The target was a bacterial NUDIX domain-containing protein, possibly one domain of a longer chain. NUDIX proteins are best known as hydrolases of nucleoside diphosphate compounds.

Target sequence: MKKLSAGIVLYRMDDPAPVSGSPLRVLLVHPGGPFWAKKDLGAWSIPKGEYAPDQDARAAALRELGEETGLALADADLIPLGEVTQSGGKIVTAWAAEHDFDVDTLVSNTFELAWPKGTPPRTFPEVDRAQWFEPGEARRKVVTAQAAFIDRLIARLRASGHDITDPVVPDTTG

The binder was a nanobody of 114 residues, numbered here straight along the chain rather than by an antibody scheme.

Starting design: QVQLVESGGGLVQAGGSLRLSCAASGSISSFPLAGWYRQAPGKQRELVAAINSFDLLFYADSVKGRFTLSRDNAKNTVYLQMNSLKPEDTAVYYCNVFSSGQYWGQGTQVTVSS

Backbone model:
């Protein structure tokens, strides 16, 4: 049985737009715990979580956004972004949603770890921070396979009429 | 309840390879943290490798480049591929997961002869 994960690419359009890019910003979350606290490039993820094969992936994506960030979305129009396969064979299915989020209000589940060696167990958040990124930086920060979701979001937003400049995803509407 | 069963230990000559398996059973939906520890006689248990819910990996410096932690989602199993084994890798290896609490396997002996 494959491990399935579903997640949300939360995005917003900043005003004003930067000169050399778009106003598009995407929300990424960062892993907590002592081993990964200082990991940066390739260490961020869209909010996502595992779900059982008999569960609806879209519903799981919305649930996991709430569990990882505290943000509860209603039945919003979501943009399907398809699947990616991460190293180790985990399949991540994602949707995009337009919604602002105050990263300072982040709420996360926790875990315990006895680290450093010989110390009592300490509690760590599964997600220790969230941040908005422009697309170029988001591609560098996120787990490598997930960069495809950013490209797909840009393509979908352009098809719906948004003016987004991105050097990785050429604008072919012209 | 989570139960963990390690397998794959044994005797191997230096430079050889072993693959440890940790099969989880019981009511498990996810592992926000899973890994392998080892304990040599007279020493404290030490972390060898770990994987988190982001699928990011940690390796102790003594094993980097030689050991690989991986997951088989279909079998609910975590593996430790140990290559280029050294006598100092001799230890009991324990699987450890966090899922609503911390769980340990019974351990599997790895012995690396000169």
């Amino acid at each position: 049985m494959k491990k399935l994960s579903a997640g949300i690419v939360l995005y917003r359009m900043d005003d004003p737009a930067p000169v050399s890019g778009s106003p598009l910003r995407v929300l990424l979350v960062h892993p907590g715990g002592p081993f990964w606290a200082k990991k940066d490039l390739g260490a961020w993820s869209i909010p996502k979580g595992e779900y059982a094969p008999d569960q609806d992936a879209r519903a799981a994506a919305l649930r996991e956004l709430g569990e990882e960030t505290g943000l509860a979305l209603a039945d919003a129009d979501l943009i399907p972004l398809g699947e990616v396969t991460q190293s180790g064979g985990k399949i991540v299915t994602a949707w995009a949603a337009e919604h602002d989020f105050d990263v300072d209000t982040l709420v996360s589940n926790t875990f315990e770890l006895a680290w450093p060696k010989g110390t009592p167990p300490r509690t760590f958040p599964e997600v220790d921070r969230a941040q908005w990124f422009e697309p170029g930086e988001a591609r560098r920060k996120v787990v490598t396979a997930q960069a495809a979701f950013i490209d797909r979001l840009i393509a979908r937003l352009r098809a719906s009429g948004h003016d987004i400049t991105d050097p990785v995803v050429p604008d072919t509407t012209g | 309840q989570v139960q963990l069963v390690e397998s794959g230990g044994g005797l191997v000559q230096a430079g050889g390879s072993l693959r440890l398996s940790c099969a989880a059973s019981g009511s498990i939906s996810s592992f926000p943290l899973a890994g392998w520890y080892r304990q040599a006689p007279g020493k404290q248990r030490e972390l060898v490798a770990a994987i988190n819910s982001f699928d990011l990996l940690f390796y102790a410096d003594s094993v980097k480049g030689r050991f690989t932690l991986s997951r088989d989602n279909a079998k609910n199993t975590v593996y430790l591929q140990m290559n280029s084994l050294k006598p100092e890798d001799t230890a009991v290896y324990y699987c450890n997961v966090f899922s609503s609490g911390q769980y340990w396997g019974q351990g599997t002996q790895v012995t690396v002869s000169s």

Everything reported here, structures and outcomes alike, was computed by a structural model and not measured; the effects are likely, but unverified.

In the starting pose the binder's second CDR loop did most of the work. Its Phe54 sat among the target's Val29, His30, Pro31, Ser45 and Val127, while Asn52, Leu56 and Phe58 lay against the target's Trp36. Phe58 also met the target's Phe35, and Asp55 formed a salt bridge with the target's Lys90. From the first CDR, Leu33 reached the target's Trp36, Phe111 and Leu113. From the third, Phe98 covered the target's Phe111 and Glu112. This was the first working design.

## Trial 1: N52S, S53R, L56V, L57I

There is reason to expect that N52S, S53R, L56V and L57I together make binding to the target weaker. The working design stayed as it was. Binder Ser53 had offered only a backbone hydrogen bond to the target's Lys48; Arg53 instead formed salt bridges with the target's Glu64, Glu68 and Glu126. Ser52 still touched the target's Trp36, and Val56 kept its predecessor's neighbors. Ile57, however, lost the backbone hydrogen bond that Leu57 had made to Trp36, though Val56 gained one there. The new charge pairs evidently did not make up for the rest, but with four mutations at once the contacts don't show which one cost the most.

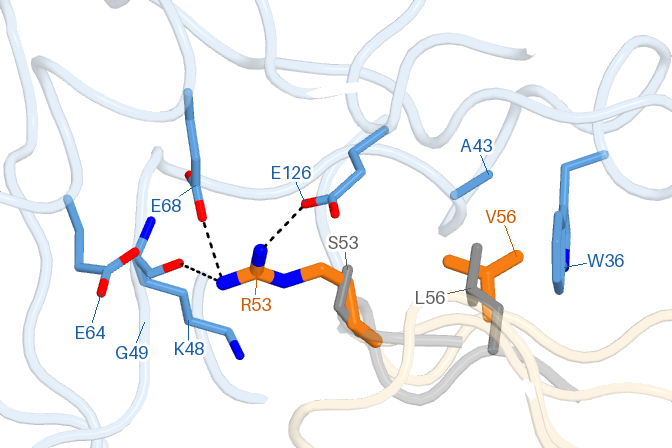
Close-up of L56V and S53R, with the old side chains in gray, the new ones in orange and the target's residues, including Trp36, Glu64, Glu68 and Glu126, in blue. Throughout, dashed lines are the polar contacts of just the one model drawn; the text follows the consensus of the predictions, so the two can differ.

## Trial 2: F58Y

Judged against the working design, the F58Y variant's predicted hold on the target was firmer. The mutation was carried forward. Binder Phe58 had packed against the target's Phe35 and Trp36; Tyr58 kept Phe35 and turned to the target's Trp115. Elsewhere, binder Ser53 picked up a hydrogen bond to the target's Glu126, and the backbone of Arg71 one to the target's Lys3. A likely reason is that tyrosine kept the aromatic ring this patch favors while adding a polar group.

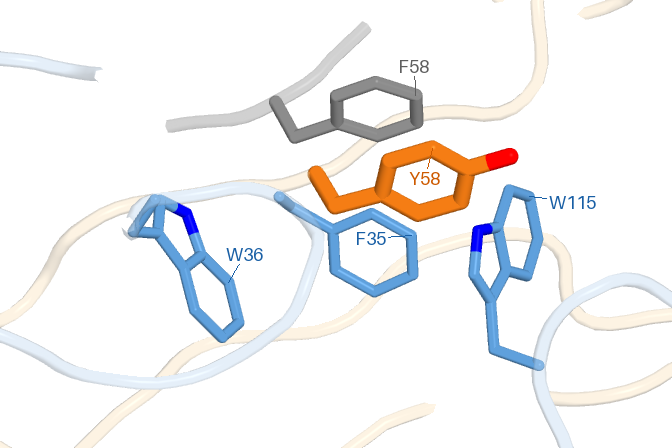
Close-up of F58Y beside the target's Phe35, Trp36 and Trp115.

## Trial 3: A50Y

The A50Y variant's predicted affinity for the target decreased, and by a large margin. The mutation was not kept. Binder Ala50 had made only slight contact with the target's Trp36, whereas Tyr50 packed against the target's Phe35. The whole pose shifted with it. Binder Leu47 gained the target's Trp115 and Leu56 gained Ala43, but Ser53 lost its hydrogen bond to Glu126. The probable trouble was size: a large ring replaced a very small side chain at a close-fitting spot.

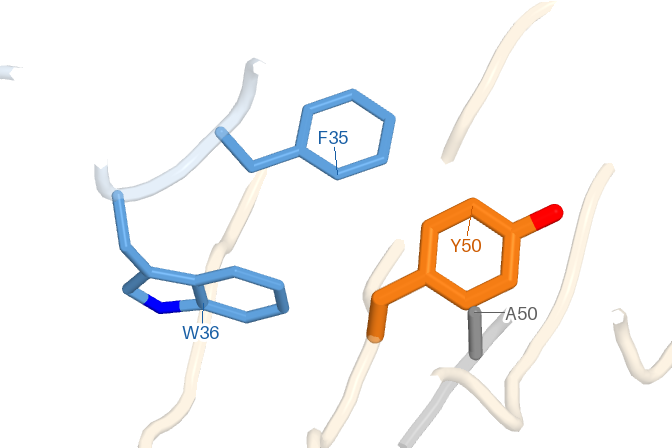
Close-up of A50Y beside the target's Phe35 and Trp36.

## Trial 4: Q102E

The outcome of Q102E was a predicted loss of binding to the target, so the working design was unchanged. The side chain of binder Gln102 had hydrogen-bonded to the backbone of the target's Glu112. Glu102 held no steady contact with the target at all, and binder Ser53 also let go of the target's Glu126. Charge offers a plausible explanation, since the mutation put a negative side chain near an acidic target residue.

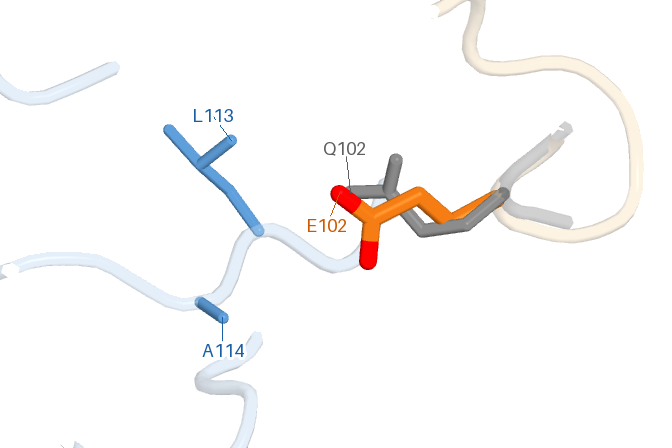
Close-up of Q102E, the old binder laid onto the new pose, with the target's Leu113 and Ala114.

## Trial 5: F54W

For the F54W variant, we'd expect binding to be much weaker than the working design's. It was set aside. Binder Phe54 had touched five target residues: Val29, His30, Pro31, Ser45 and Val127. Trp54 kept the last three and lost Val29 and His30. The pose moved, and binder Leu33 came away from the target's Phe111 while Ser53 lost Glu126. Tryptophan is aromatic too, so its greater bulk is the likelier problem in this pocket.

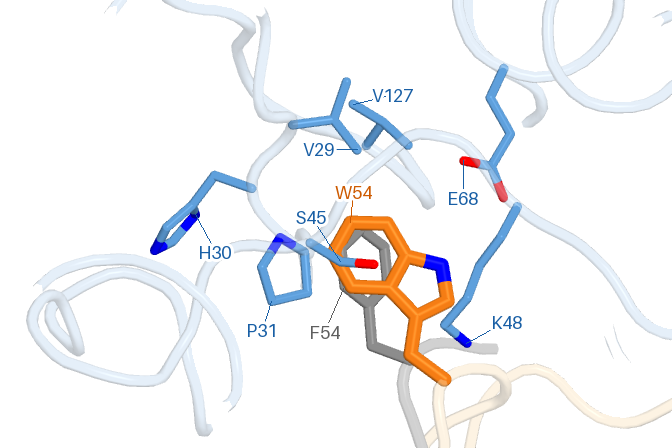
Close-up of F54W among target residues including Val29, His30, Pro31, Ser45 and Val127.

## Trial 6: F54L

The F54L change seems, by prediction, to hurt badly. Phe54 stayed in the working design. The model settled on no reliable placement for this variant, so there were no new contacts to compare with the five that binder Phe54 made. Leucine is greasy but smaller than phenylalanine and has no ring, which may leave the pocket poorly filled.

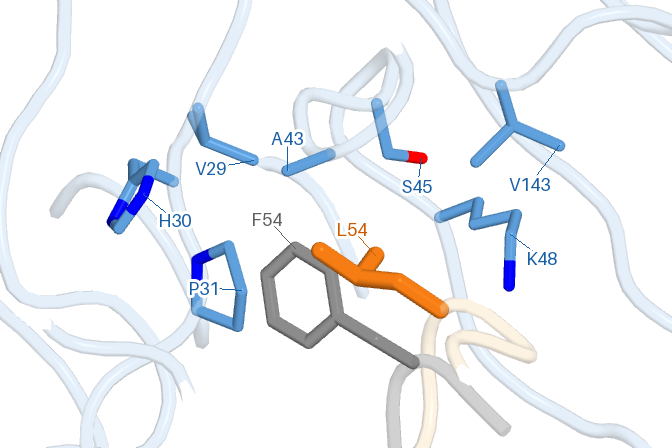
Close-up of F54L with target residues including Val29, His30, Pro31, Ser45 and Val143.

## Trial 7: F54V, L56M, L57Y, F98K

There is reason to expect that F54V, L56M, L57Y and F98K together make binding to the target weaker. None was carried forward. Binder Val54 held only the target's Pro31 out of Phe54's five neighbors. Met56 gave up Pro31 but kept Trp36 and reached the target's Lys39 and Ala43. Tyr57 preserved the backbone hydrogen bond to Trp36. Lys98 exchanged the target's Phe111 and Glu112 for Leu113, the pose shifted, and binder Gln102 lost its hydrogen bond to the backbone of Glu112. The small valine at position 54 is a reasonable suspect, but the trial did not isolate it.

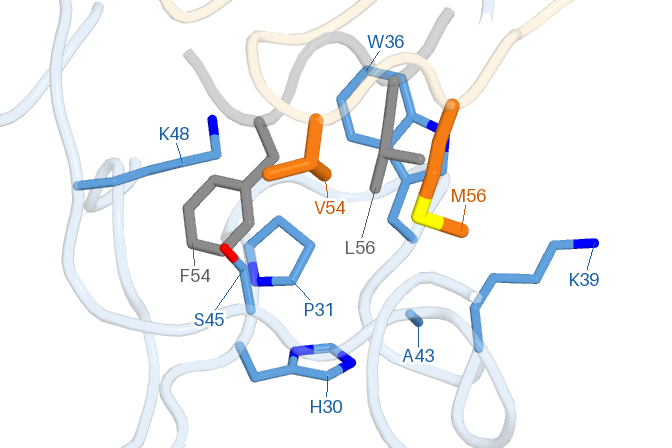
Close-up of F54V and L56M near target residues including Pro31, Trp36, Lys39 and Ala43.

## Trial 8: L33H

Judged against the working design, the L33H variant's predicted hold on the target was neither firmer nor looser. The working design kept Leu33. Binder Leu33 had rested on the target's Trp36 and Phe111; His33 kept Phe111, left Trp36, and added packing and a hydrogen bond to the target's Glu126. In the shifted pose, binder Tyr37 gained the target's Ala114, while Pro32 lost both Phe111 and Glu126. The polar gains and the losses appear to have balanced.

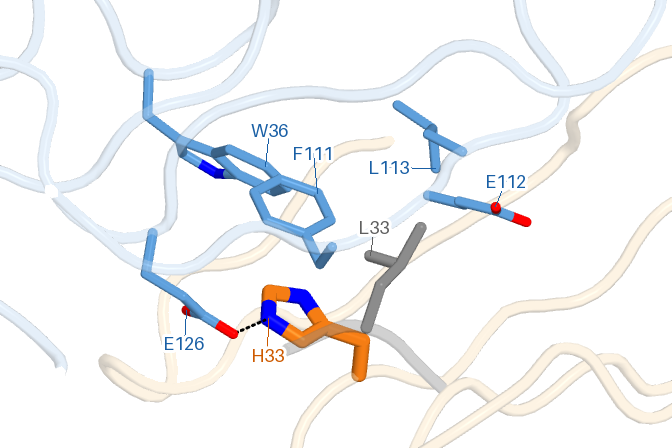
Close-up of L33H beside the target's Trp36, Phe111, Glu112, Leu113 and Glu126.

## Trial 9: S53H

The S53H variant's predicted affinity for the target decreased, and Ser53 was retained. Both side chains packed against the target's Glu126 and hydrogen-bonded to it, histidine doing so through the target's backbone. The differences lay elsewhere: the pose shifted, binder Leu57 lost its backbone hydrogen bond to the target's Trp36, and Tyr58 swapped the target's Trp115 for Trp36. The larger histidine may have disturbed the loop around it.

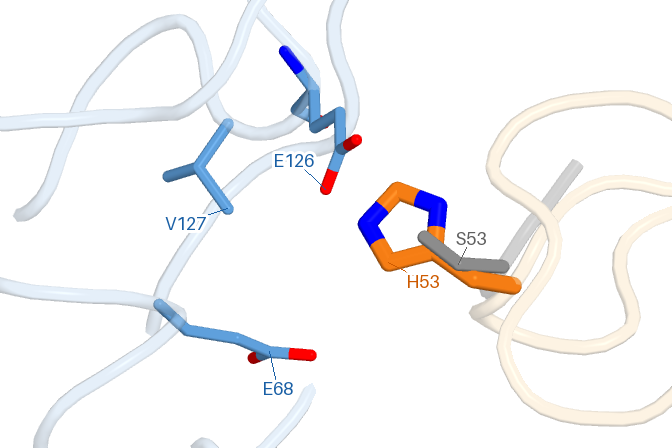
Close-up of S53H beside the target's Glu68, Glu126 and Val127.

## Trial 10: F98R

The outcome of F98R was a predicted gain in binding to the target, and the mutation joined the working design. Binder Phe98 had packed against the target's Phe111 and Glu112. The side chain of Arg98 instead hydrogen-bonded to the backbone of Glu112 and packed on the target's Leu113. Binder Gln102 lost its own hydrogen bond to that backbone, so one polar contact replaced another. A positive side chain probably also suits the neighborhood of an acidic residue.

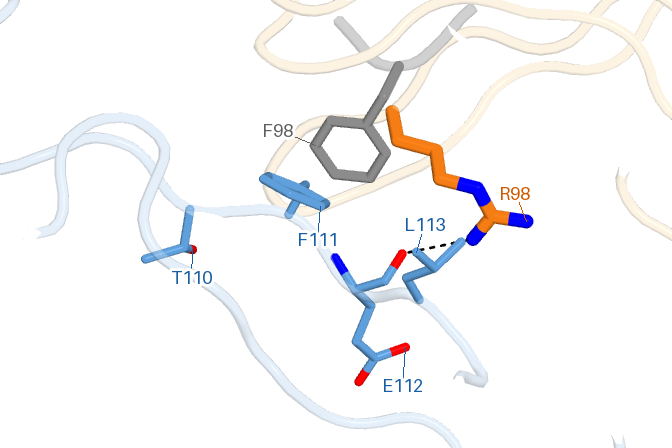
Close-up of F98R beside the target's Thr110, Phe111, Glu112 and Leu113.

## Trial 11: P32V, S53T, R98G, S99T

For the variant with P32V, S53T, R98G and S99T, we'd expect binding to be weaker than the working design's. All four were dropped. Binder Val32 still met the target's Phe111 and Glu126, and Thr53 repeated the contacts of Ser53 with Glu126. Thr99, like Ser99, only grazed the target. Gly98, with no side chain to offer, lost everything Arg98 had made, though Gln102 recovered its hydrogen bond to the backbone of Glu112. Losing Arg98 is the most visible cost, but the mutations came together and the blame can't be assigned firmly.

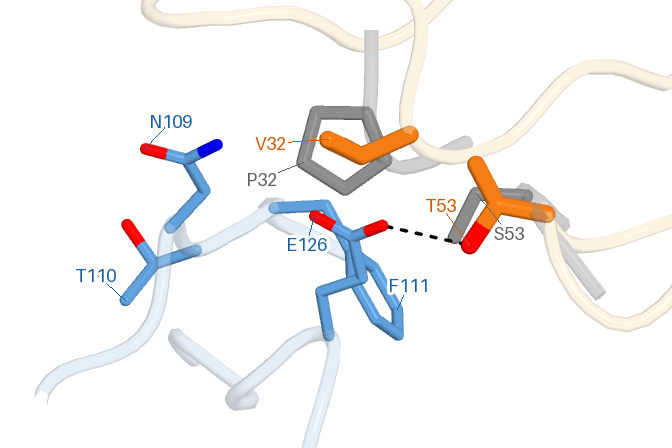
Close-up of P32V and S53T beside the target's Asn109, Thr110, Phe111 and Glu126.

## Trial 12: P32A

The P32A change seems, by prediction, to do nothing. The working design kept Pro32 for the time being. Binder Ala32 packed against the same target residues as proline, Phe111 and Glu126. Around it, Arg71 gained a salt bridge with the target's Glu50, while Ser53 lost its hydrogen bond to Glu126. A small nonpolar side chain appears to be enough here.

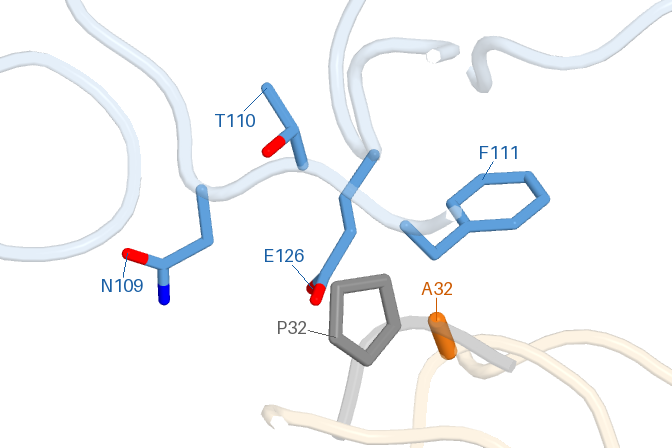
Close-up of P32A beside the target's Asn109, Thr110, Phe111 and Glu126.

## Trial 13: S100K

There is reason to expect that S100K makes binding to the target neither stronger nor weaker. It was not adopted at this point. Binder Ser100 had only brushed the target's Thr110; Lys100 brushed Thr110, Phe111 and Glu112 without forming a salt bridge. Such light contact probably explains why so large a change in side chain mattered so little.

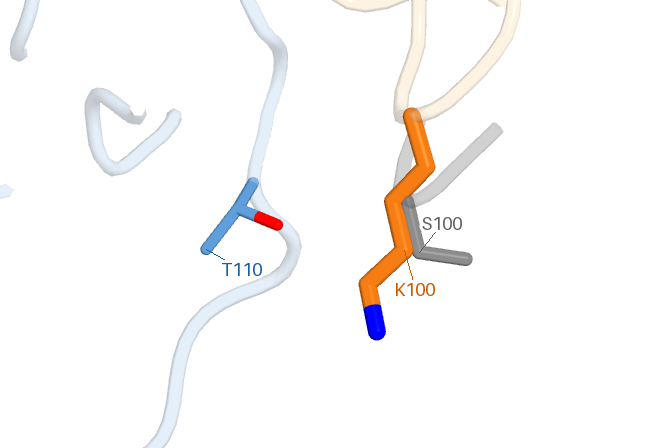
Close-up of S100K beside the target's Thr110.

## Trial 14: N52D

Judged against the working design, the N52D variant's predicted hold on the target was far looser. Asn52 remained. It had packed against the target's Trp36; for Asp52 the model gave no dependable pose, so its contacts can't be read. Asparagine and aspartate are nearly the same size, which points to the added negative charge, poorly suited to a place against an aromatic ring.

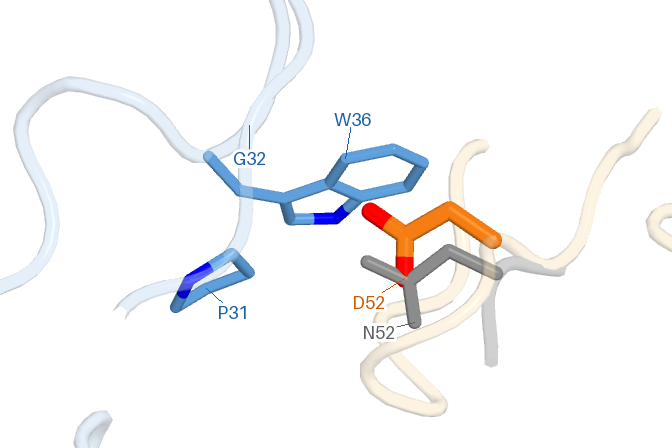
Close-up of N52D, the variant laid onto the earlier design's pose, with the target's Pro31, Gly32 and Trp36.

## Trial 15: P32A, S53R, S100K, G101E

The predicted affinity for the target of the variant with P32A, S53R, S100K and G101E increased. All four mutations entered the working design. Binder Arg53 replaced Ser53's hydrogen bond to the target's Glu126 with salt bridges to Glu64 and Glu126. Ala32 kept the contacts of Pro32, Lys100 still only grazed Thr110, and Glu101, like Gly101, held no steady contact. P32A and S100K had each been neutral alone, so the opposite charges at Arg53 are the likeliest source of the gain, though S53R was not tested by itself.

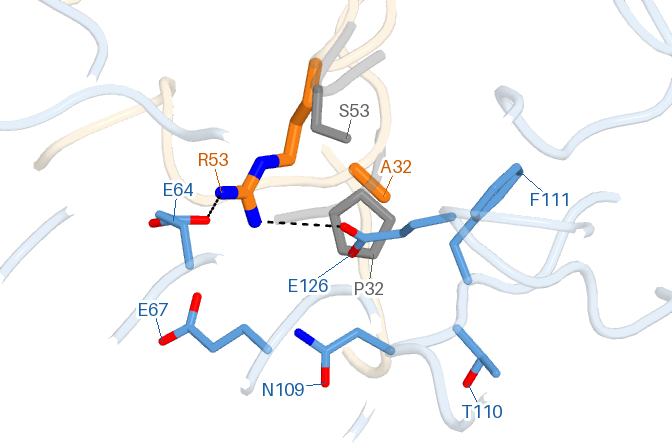
Close-up of S53R and P32A beside target residues including Glu64, Phe111 and Glu126.

## Trial 16: R98I

The outcome of R98I was a predicted loss of binding to the target, and Arg98 stayed. Binder Ile98 packed against the target's Phe111 but gave up both the hydrogen bond to the backbone of Glu112 and the packing on Leu113. Binder Glu46 also lost a salt bridge with the target's Lys117. An aliphatic side chain can't replace arginine's polar contact, which probably accounts for part of the loss.

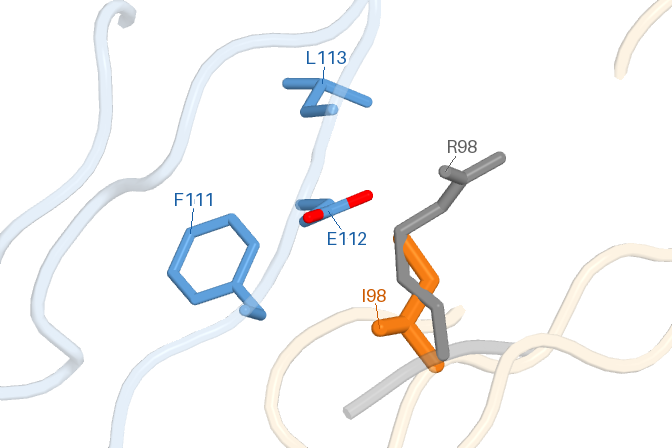
Close-up of R98I beside the target's Phe111, Glu112 and Leu113.

## Trial 17: Y58E

For the Y58E variant, we'd expect binding to be much weaker than the working design's, so Tyr58 was kept. Glu58 still touched the target's Phe35 but lost Trp115. The likely reason is that a charged, non-aromatic side chain is a poor match for this aromatic patch.

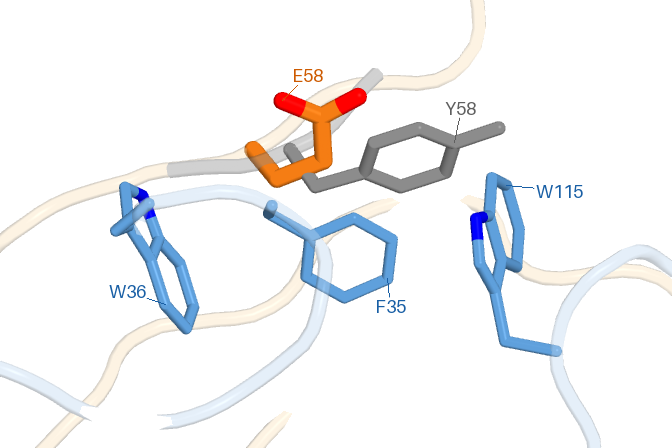
Close-up of Y58E beside the target's Phe35, Trp36 and Trp115.

## The final design

The best design overall was the one adopted in trial 15, carrying P32A, S53R, F58Y, F98R, S100K and G101E. Its predicted binding was far stronger than the starting design's, and its modelled interface was confident.

Final design: QVQLVESGGGLVQAGGSLRLSCAASGSISSFALAGWYRQAPGKQRELVAAINRFDLLYYADSVKGRFTLSRDNAKNTVYLQMNSLKPEDTAVYYCNVRSKEQYWGQGTQVTVSS

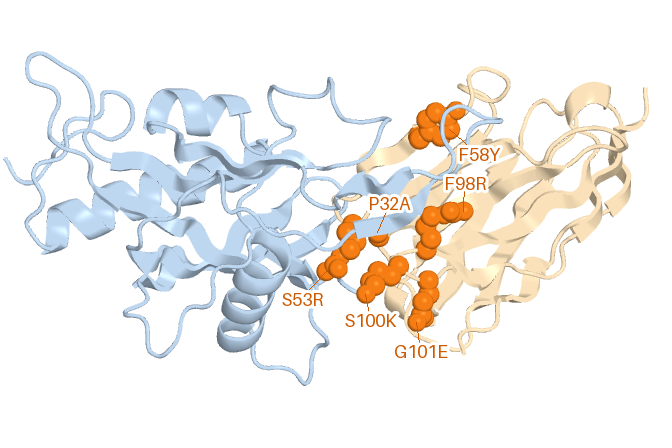
The whole final complex, with the target in pale blue, the binder in pale orange and the side chains that differ from the start as orange spheres.

## What this target wants from a binder

The predictions favor a second CDR loop that meets the target's greasy, aromatic surface with closely fitted side chains. Position 54 wants phenylalanine: tryptophan and leucine were each much worse, and valine appeared only in a losing group. Position 58 wants an aromatic ring, with tyrosine favored over phenylalanine and glutamate strongly disfavored. Position 52 should stay uncharged against the target's Trp36, and position 50 should stay small.

Around that core, the target's acidic residues favor positive or neutral polar partners. Arginine at 53 can pair with the target's Glu64 and Glu126, but it appeared in one losing group and one winning group, so its value seems to depend on its neighbors. Arginine at 98 has firmer support, having beaten both phenylalanine and isoleucine directly. At 102, glutamine is preferred to glutamate.

Other positions are more forgiving. Leucine and histidine looked equivalent at 33, as did proline and alanine at 32, and serine and lysine at 100. The main things to avoid are negative charge at 52, 58 or 102, extra bulk at 50 or 54, and any change that costs position 54 its ring.